The target is a diacylglycerol kinase family protein from Cyanophyceae.

Target sequence: MKRSACLIFNPVAGQGDSEQELAQIRAILEPEIDLDIHFTTEEISADQLAHDAVQRGVDAIIASGGDGTLSAAAAAVVGSDIPFGIISRGTANAFATALELIRKVNI

Starting minibinder sequence: MSRVLVVEQDENGNIIVNSYDEEEYEEEPSEILPLSIYVPGGEEYLDYFRRLAERILEEAPGARIIIYLIN

A model of the two together, with the target as the first chain:
């Protein structure tokens, strides 16, 4: 019934409160979707995680991090027909954007 | 009001940007590699998203980037 989304999250982005910000993201999204959360590390890049999600056939890919994380994840999704959402923490519309992305997928 | 930006790169590397109201934008079949991005913000974020599109195009040349700006 619920659609699936892969959230690519860079826990190093932000000033040490990343666990609280992730908890906020989960609270908004998990009621609406099956959220599969993957973290970038120094060994595992955003483009690798996004590429893997494309191969798994997720319904949406969502990224949260700095400009490098966002651009690398987005580039891996190009041409796959999977919609891509950005959660830019610190803006009023960031979570509404991710939710609208998921509702567009469910059309 | 929601806006749609269509960003693509011609063969010389020039970035072409067209802006539409979401209600007027009609996706067409294309041989160009599409990427649909949903982002927060209104027109005050246009420079940020243009720069993001440029970074994406560095890693995925030839992509057609469609940015849905959500208010």
């Amino acid at each position: 019934m619920k659609r699936s989304a892969c959230l690519i999250f860079n826990p190093v982005a932000g000033q040490g409160d990343s666990e609280q910000e992730l908890a906020q993201i989960r609270a908004i999204l998990e009621p609406e979707i099956d959220l599969d959360i993957h973290f970038t590390t120094e060994e595992i890049s955003a483009d690798q995680l996004a590429h893997d999600a494309v191969q798994r056939g997720v319904d949406a890919i969502i990224a949260s991090g700095g400009d490098g994380t966002l651009s690398a994840a987005a580039a891996a999704v190009v041409g796959s027909d999977i919609p891509f959402g950005i959660i830019s923490r610190g803006t009023a519309n960031a979570f509404a954007t991710a939710l609208e992305l998921i509702r567009k997928v469910n059309i | 009001m929601s806006r749609v930006l269509v960003v693509e790169q011609d063969e010389n590397g020039n970035i072409i940007v067209n802006s539409y109201d979401e209600e007027e934008y009609e996706e067409e079949p294309s041989e160009i590699l599409p990427l649909s991005i949903y982002v927060p913000g209104g027109e005050e974020y246009l420079d940020y998203f243009r720069r993001l599109a440029e970074r994406i195009l560095e890693e995925a040349p030839g992509a057609r980037i469609i940015i849905y700006l959500i208010n």

Every verdict on binding here is computed from a predicted structure, and nothing is measured.

## Candidate 1

Q: What does Ile37Val, in the binder's third strand, do to the starting design, our first reference?

A: Predicted affinity falls sharply. Ile37 rests against the target's Phe84 and Ile86, whereas the valine variant cannot be placed reliably on the target. Valine is just one carbon smaller, which suggests that this hydrophobic spot needs to be filled closely.

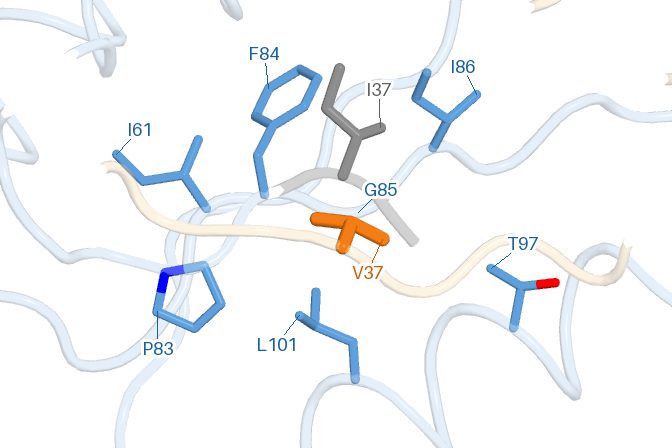
Ile37Val is overlaid on the reference pose near target Phe84 and Ile86, with the old side chain gray, the new one orange and target residues blue. Only one of the repeated predictions is pictured each time, with dashes for its possible hydrogen bonds; the description keeps to bonds found in a majority of the models.

## Candidate 2

Q: How does Tyr38Arg, one step along the same strand, fare?

A: It is expected to hurt. Tyr38 forms backbone hydrogen bonds with the target's Phe84 and Ile86 and lies against its Pro83, Leu101 and Lys104. Arginine leaves the binding pose uncertain, so any explanation is tentative, but its positive charge may sit poorly beside that lysine.

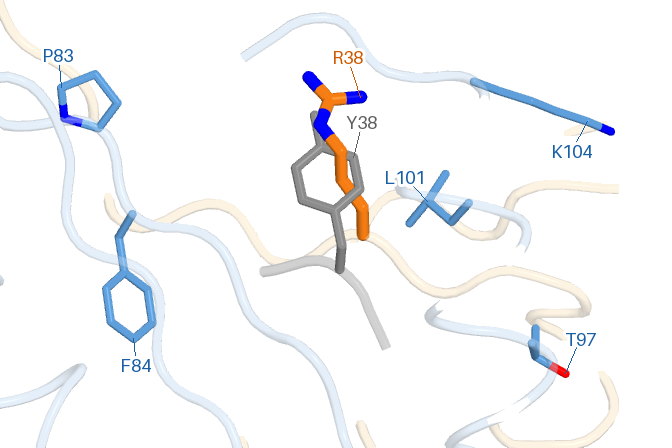
Tyr38Arg is shown with target Pro83, Leu101 and Lys104.

## Candidate 3

Q: What follows from Ile56Tyr, in the binder's first helix?

A: The modelled interface deteriorates badly. Ile56 meets a target helix at Ser71, Ala74 and Ala75, and with tyrosine no dependable arrangement emerges. Such small target residues let helices approach closely, probably leaving too little room for an aromatic ring.

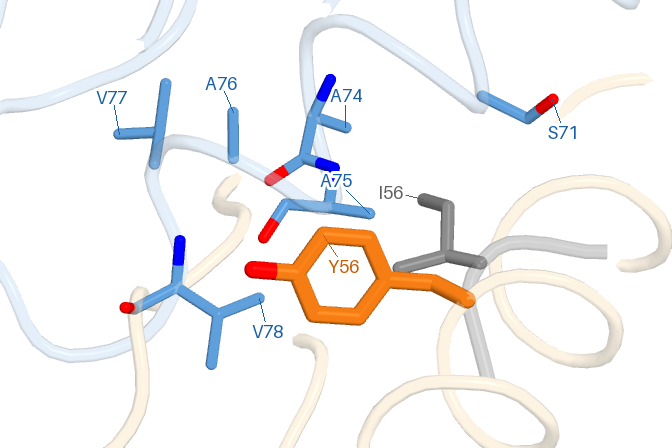
Ile56Tyr is overlaid on the reference pose beside target Ser71, Ala74 and Ala75.

## Candidate 4

Q: What if a fourth-strand mutation joins it, giving Ile56Tyr/Ile70Ser?

A: Predicted affinity again falls far below the reference, with no trustworthy pose. Binder Ile70 originally touches the target's Thr97 and Glu100, which a short serine might not reach. Since Ile56Tyr is so damaging alone, the serine's own effect cannot be read here.

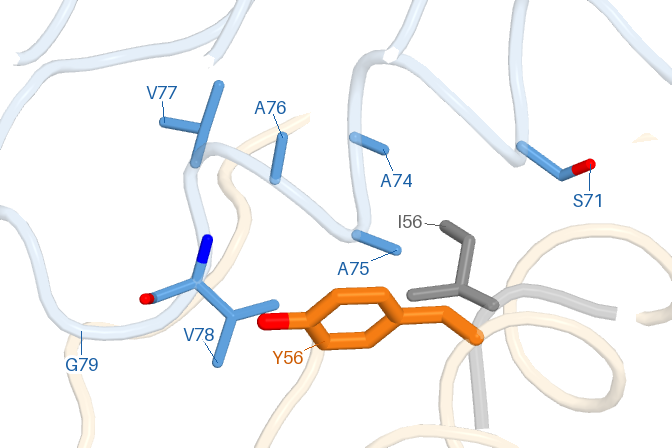
Ile56Tyr from the double mutant is overlaid on the reference pose near target Ser71, Ala74 and Ala75.

## Candidate 5

Q: Back in the third strand, what is the effect of Val39Ala?

A: The modelled interface improves greatly. Alanine keeps valine's contact with target Ile86, and the binder's neighbouring Pro40 now reaches that residue too. A plausible reading is that the smaller side chain lets the strand settle more snugly. This candidate becomes the reference.

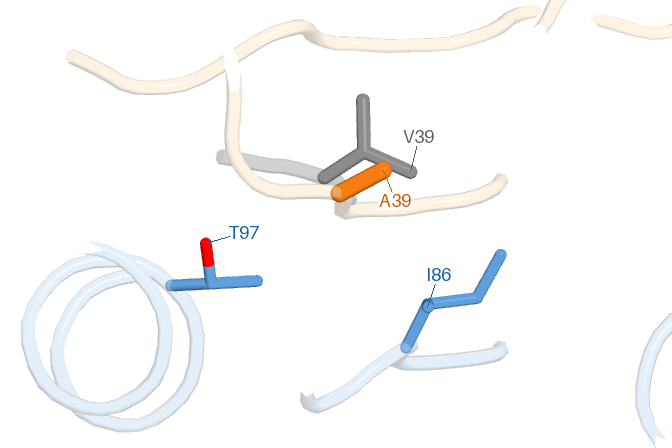
Val39Ala is shown with target Ile86 and Thr97.

## Candidate 6

Q: How does Ser36Arg/Glu59Lys, in the third strand and first helix respectively, compare?

A: Predicted affinity rises. Arg36 retains the backbone hydrogen bond to target Phe84 and adds a salt bridge to target Asp81. Where Glu59 touches only the target's Ala75, Lys59 also reaches its Ser71 and Ala72. Binder Ala60 picks up target Ala75, and binder Leu33 shifts from target Gly79 to Ser80. Either mutation could account for the gain, and both pass into the new reference.

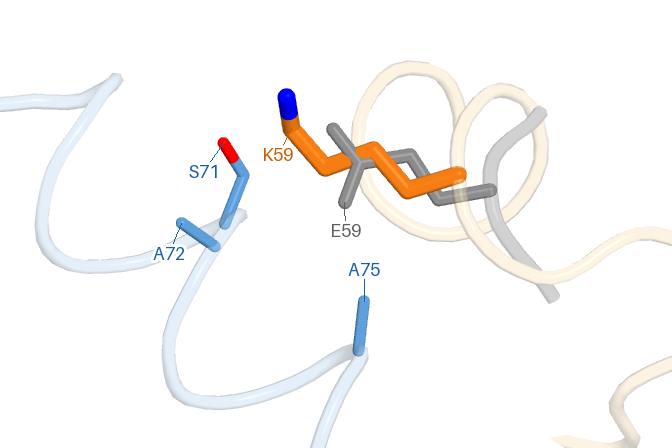
Glu59Lys is shown with target Ser71, Ala72 and Ala75.

## Candidate 7

Q: What happens with Ile37Leu, which swaps a third-strand side chain for its isomer?

A: The swap is expected to hurt. Leucine touches the same target residues, Phe84 and Ile86, so the contacts do not explain the loss. Shape may matter, as may the preference of beta-branched isoleucine for strands.

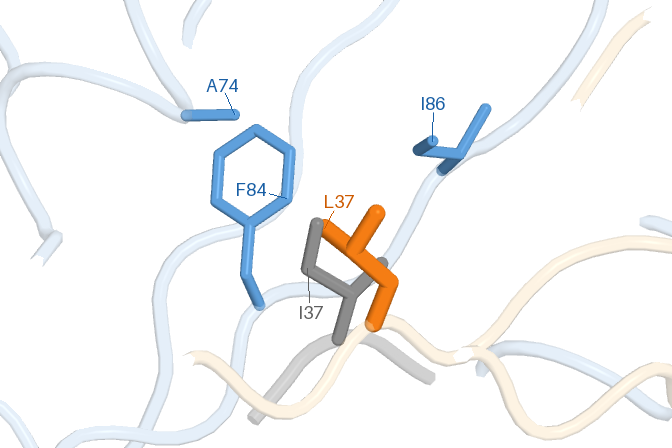
Ile37Leu is shown with target Ala74, Phe84 and Ile86.

## Candidate 8

Q: What does Ala60Leu do in the loop after the binder's helix?

A: The modelled interface deteriorates. Leucine keeps alanine's contacts with target Ala75 and Val78, but binder Lys59 loses the target's Ser71, Ala72 and Ala75. New contacts from binder Phe49 to target Ile86 and binder Ile70 to target Glu100 do not compensate. The extra bulk may push the end of the helix away.

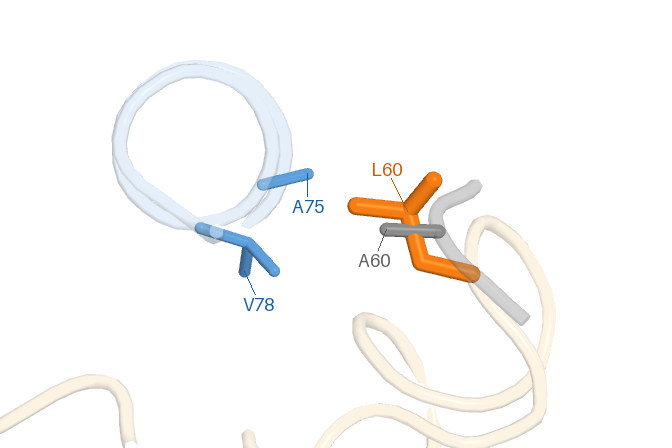
Ala60Leu is shown with target Ala75 and Val78.

## Candidate 9

Q: How does the design respond to Pro34Ser, in the loop before the third strand?

A: Predicted affinity falls. Pro34 only grazes target Ser80 in the reference, while serine makes a backbone hydrogen bond with target Gly79. However, binder Leu33 trades the target's Ser80 and Asp81 for Gly79, and binder Arg36 loses its salt bridge. Proline's rigidity may be what holds these neighbours in position.

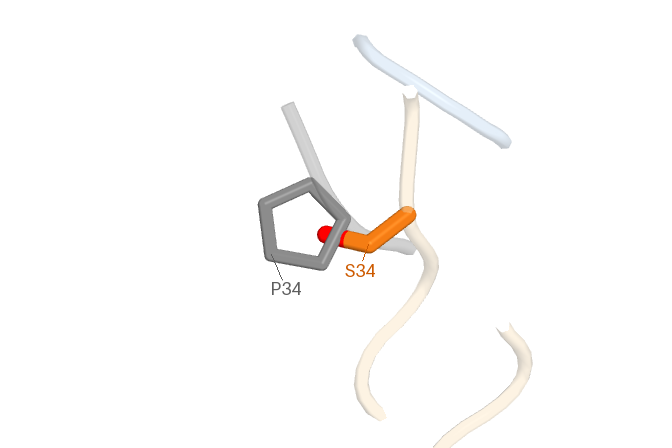
Pro34Ser is shown with no target residue near enough to draw.

## Candidate 10

Q: What comes of Tyr48Lys, in the binder's helix?

A: Predicted affinity stays about level. Tyrosine leans on target Asp67 and hydrogen-bonds to it, whereas lysine forms a salt bridge there. Elsewhere, binder Tyr45, Phe49 and Arg55 gain contacts, while binder Ala60 loses target Ala75. The two ways of engaging the aspartate seem comparable, and the reference keeps tyrosine.

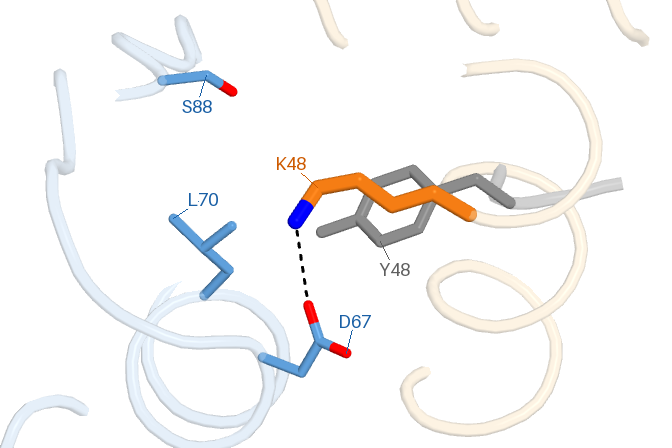
Tyr48Lys is shown with target Asp67, Leu70 and Ser88.

## Candidate 11

Q: How does Ala63Lys, in the loop beyond the helix, turn out?

A: It is expected to hurt. Both residues touch target Val78, but with lysine, binder Ala60 parts from target Ala75. A long, charged side chain probably suits this hydrophobic contact less well and may displace the loop.

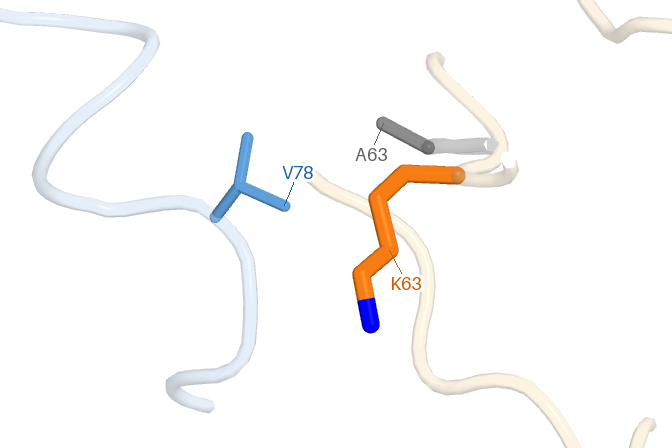
Ala63Lys is shown with target Val78.

## Candidate 12

Q: Where does Ala39Leu, in the third strand, leave the design?

A: The modelled interface deteriorates. Leucine still meets target Ile86 and binder Ile70 gains target Glu100, but binder Tyr48 no longer nestles against target Asp67. With alanine ahead of both valine and leucine, space here appears limited.

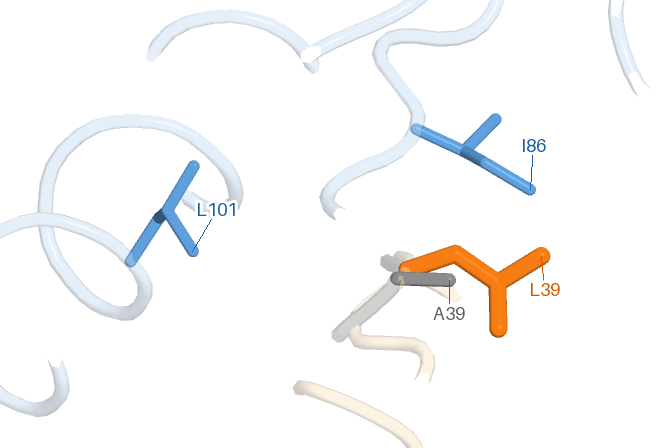
Ala39Leu is shown with target Ile86 and Leu101.

## Candidate 13

Q: What is the result of Ile37Asp in the same strand?

A: Predicted affinity falls steeply, and the binder has no convincing placement. Isoleucine's target partners, Phe84 and Ile86, are hydrophobic. Burying a carboxylate against them would likely strip away its water without offering any polar partner in return.

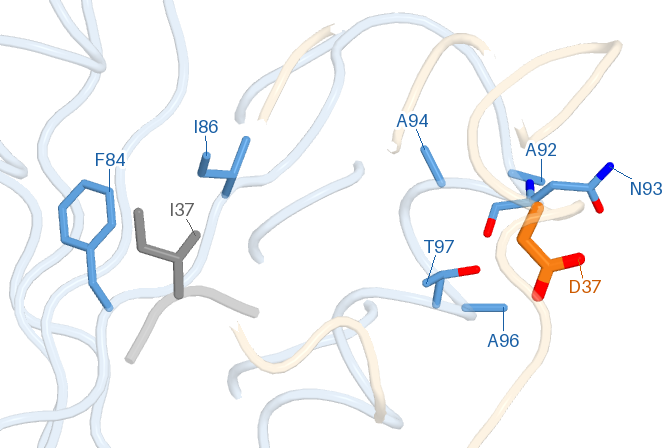
Ile37Asp is overlaid on the reference pose near target Phe84, Ile86 and Thr97.

## Candidate 14

Q: What does Arg55His do in the binder's helix?

A: The modelled interface holds roughly steady. Arginine lies against target Asp67, while histidine only brushes the target's Asp67 and Ser71, and binder Pro40 gains target Asn93. The arginine contact therefore seems dispensable, although the reference retains it.

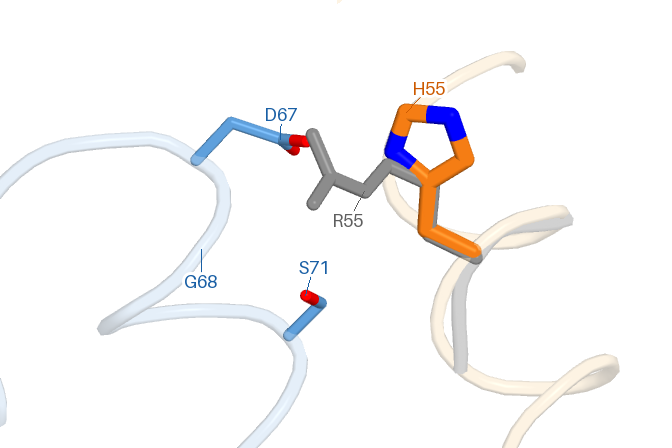
Arg55His is shown with target Asp67, Gly68 and Ser71.

## Candidate 15

Q: How does Ala63Asp fare in the loop beyond the helix?

A: Predicted affinity falls. Contact with target Val78 persists and binder Pro40 gains target Asn93, but the binder's Leu33 and Ala60 lose the target's Ser80 and Ala75, respectively. Both charges have now done worse here, suggesting a preference for something small and nonpolar.

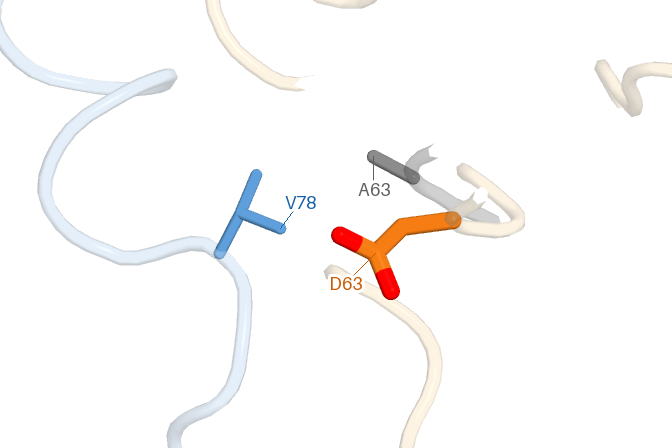
Ala63Asp is shown with target Val78.

## Candidate 16

Q: What follows from Ile70Phe, in the fourth strand?

A: This mutation is expected to help. Isoleucine touches target Thr97 in the reference, and phenylalanine lies against target Lys104 instead. The broad ring may make a good surface for the hydrocarbon part of the lysine side chain. Phe70 joins the reference.

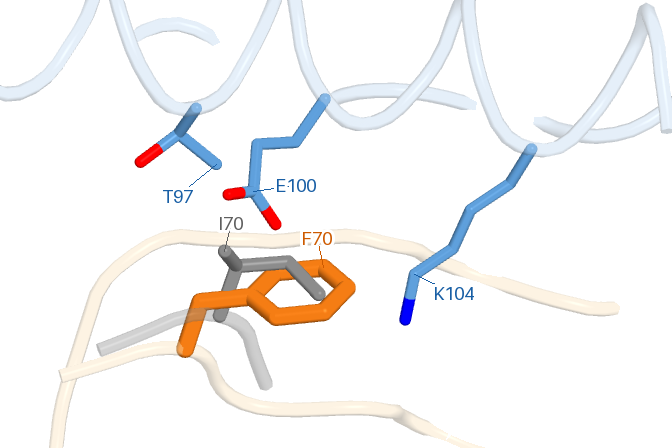
Ile70Phe is shown with target Thr97, Glu100 and Lys104.

## Candidate 17

Q: What happens when the binder's helix carries Leu52Trp/Arg55His?

A: The modelled interface deteriorates severely. Leu52 touches target Ser71, while tryptophan also reaches the target's Leu70, Ala74 and Ile86. His55 gives up arginine's packing and salt bridge with target Asp67 and merely skims Ser71. Because Arg55His alone is neutral in the previous reference, suspicion falls on tryptophan or on the combination. The large ring may wedge the surfaces apart even as it touches more residues.

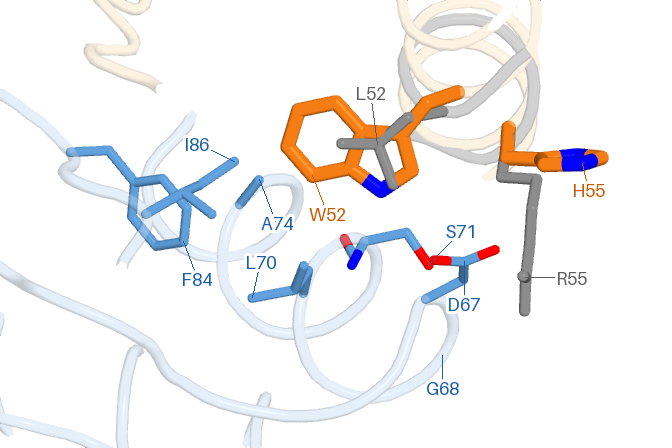
Leu52Trp/Arg55His is shown with target Asp67, Leu70, Ser71, Ala74 and Ile86.

## Candidate 18

Q: How does Ile37Tyr, an aromatic substitution in the third strand, compare?

A: It is expected to hurt a great deal. Isoleucine's fit against target Phe84 and Ile86 gives way to an unresolved pose. Tyrosine is probably too large, and its hydroxyl may lack a partner. Smaller, reshaped, charged and larger replacements all trail isoleucine, pointing to a closely matched site.

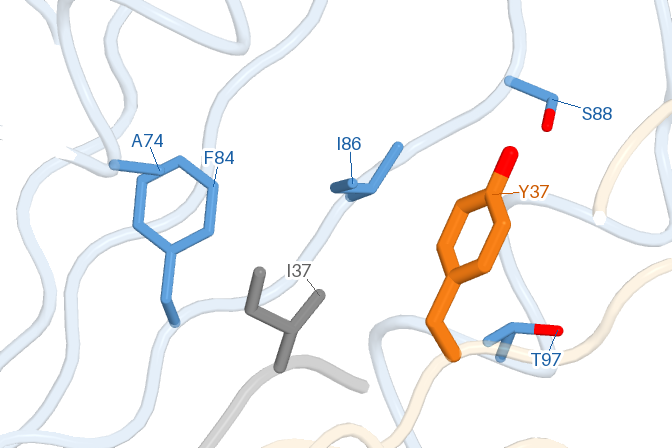
Ile37Tyr is overlaid on the reference pose near target Ala74, Phe84 and Ile86.

## Candidate 19

Q: What is the effect of Tyr38Val, next along the strand?

A: Predicted affinity is essentially unchanged, and the reference keeps tyrosine. Valine preserves the backbone hydrogen bonds to target Phe84 and Ile86 but touches the target's Glu100 in place of Pro83, Leu101 and Lys104. Binder Pro40 also loses target Thr97. Backbone pairing seems to matter more here than the ring, so arginine's earlier setback may reflect its charge or length.

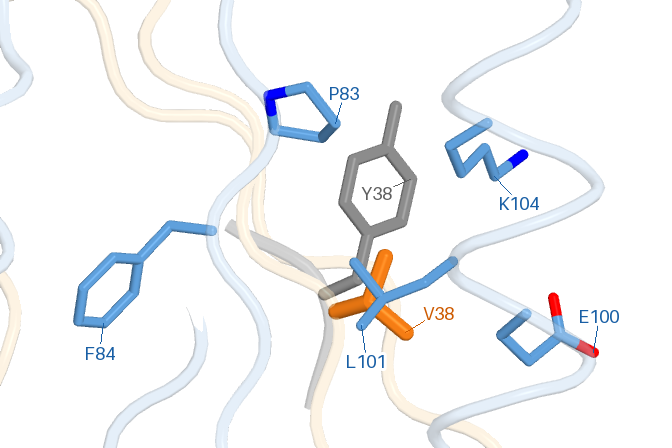
Tyr38Val is shown with target Pro83, Phe84, Glu100, Leu101 and Lys104.

## The best design and its lessons

Candidate 16 ranks highest. It carries Ser36Arg/Val39Ala/Glu59Lys/Ile70Phe, its interface is confidently modelled, and its predicted affinity is far above that of the start.

Final sequence: MSRVLVVEQDENGNIIVNSYDEEEYEEEPSEILPLRIYAPGGEEYLDYFRRLAERILEKAPGARIIIYLFN

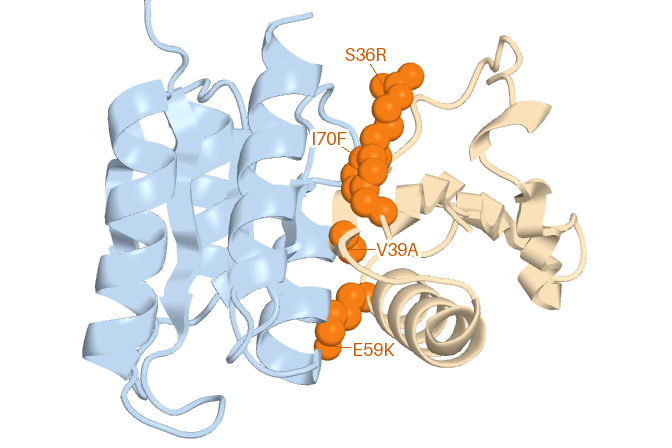
The whole final complex shows the target in pale blue and the binder in pale orange, with side chains that differ from the start as orange spheres.

The predictions favor a binder whose third strand pairs, through the backbone of residues 36 and 38, with the target's Phe84 and Ile86. Along that strand, they favor isoleucine at 37 and a small alanine at 39, while 38 accepts either tyrosine or valine. Phenylalanine at binder position 70 adds a contact with target Lys104.

The binder's helix covers the target from Asp67 to Ala75, where the aliphatic binder residues Leu52 and Ile56 appear well suited. Binder positions 48 and 55 are more forgiving, tolerating lysine and histidine respectively. Arg36 and Lys59 in the binder are favored as a pair, with their separate contributions unknown. In its loops, the preferred residues are proline at 34 and alanine at 60 and 63.

The predictions argue against the tested replacements for binder Ile37, arginine at 38, added bulk at 39 or 60, either charge at 63, and large aromatic rings at 56 and probably 52.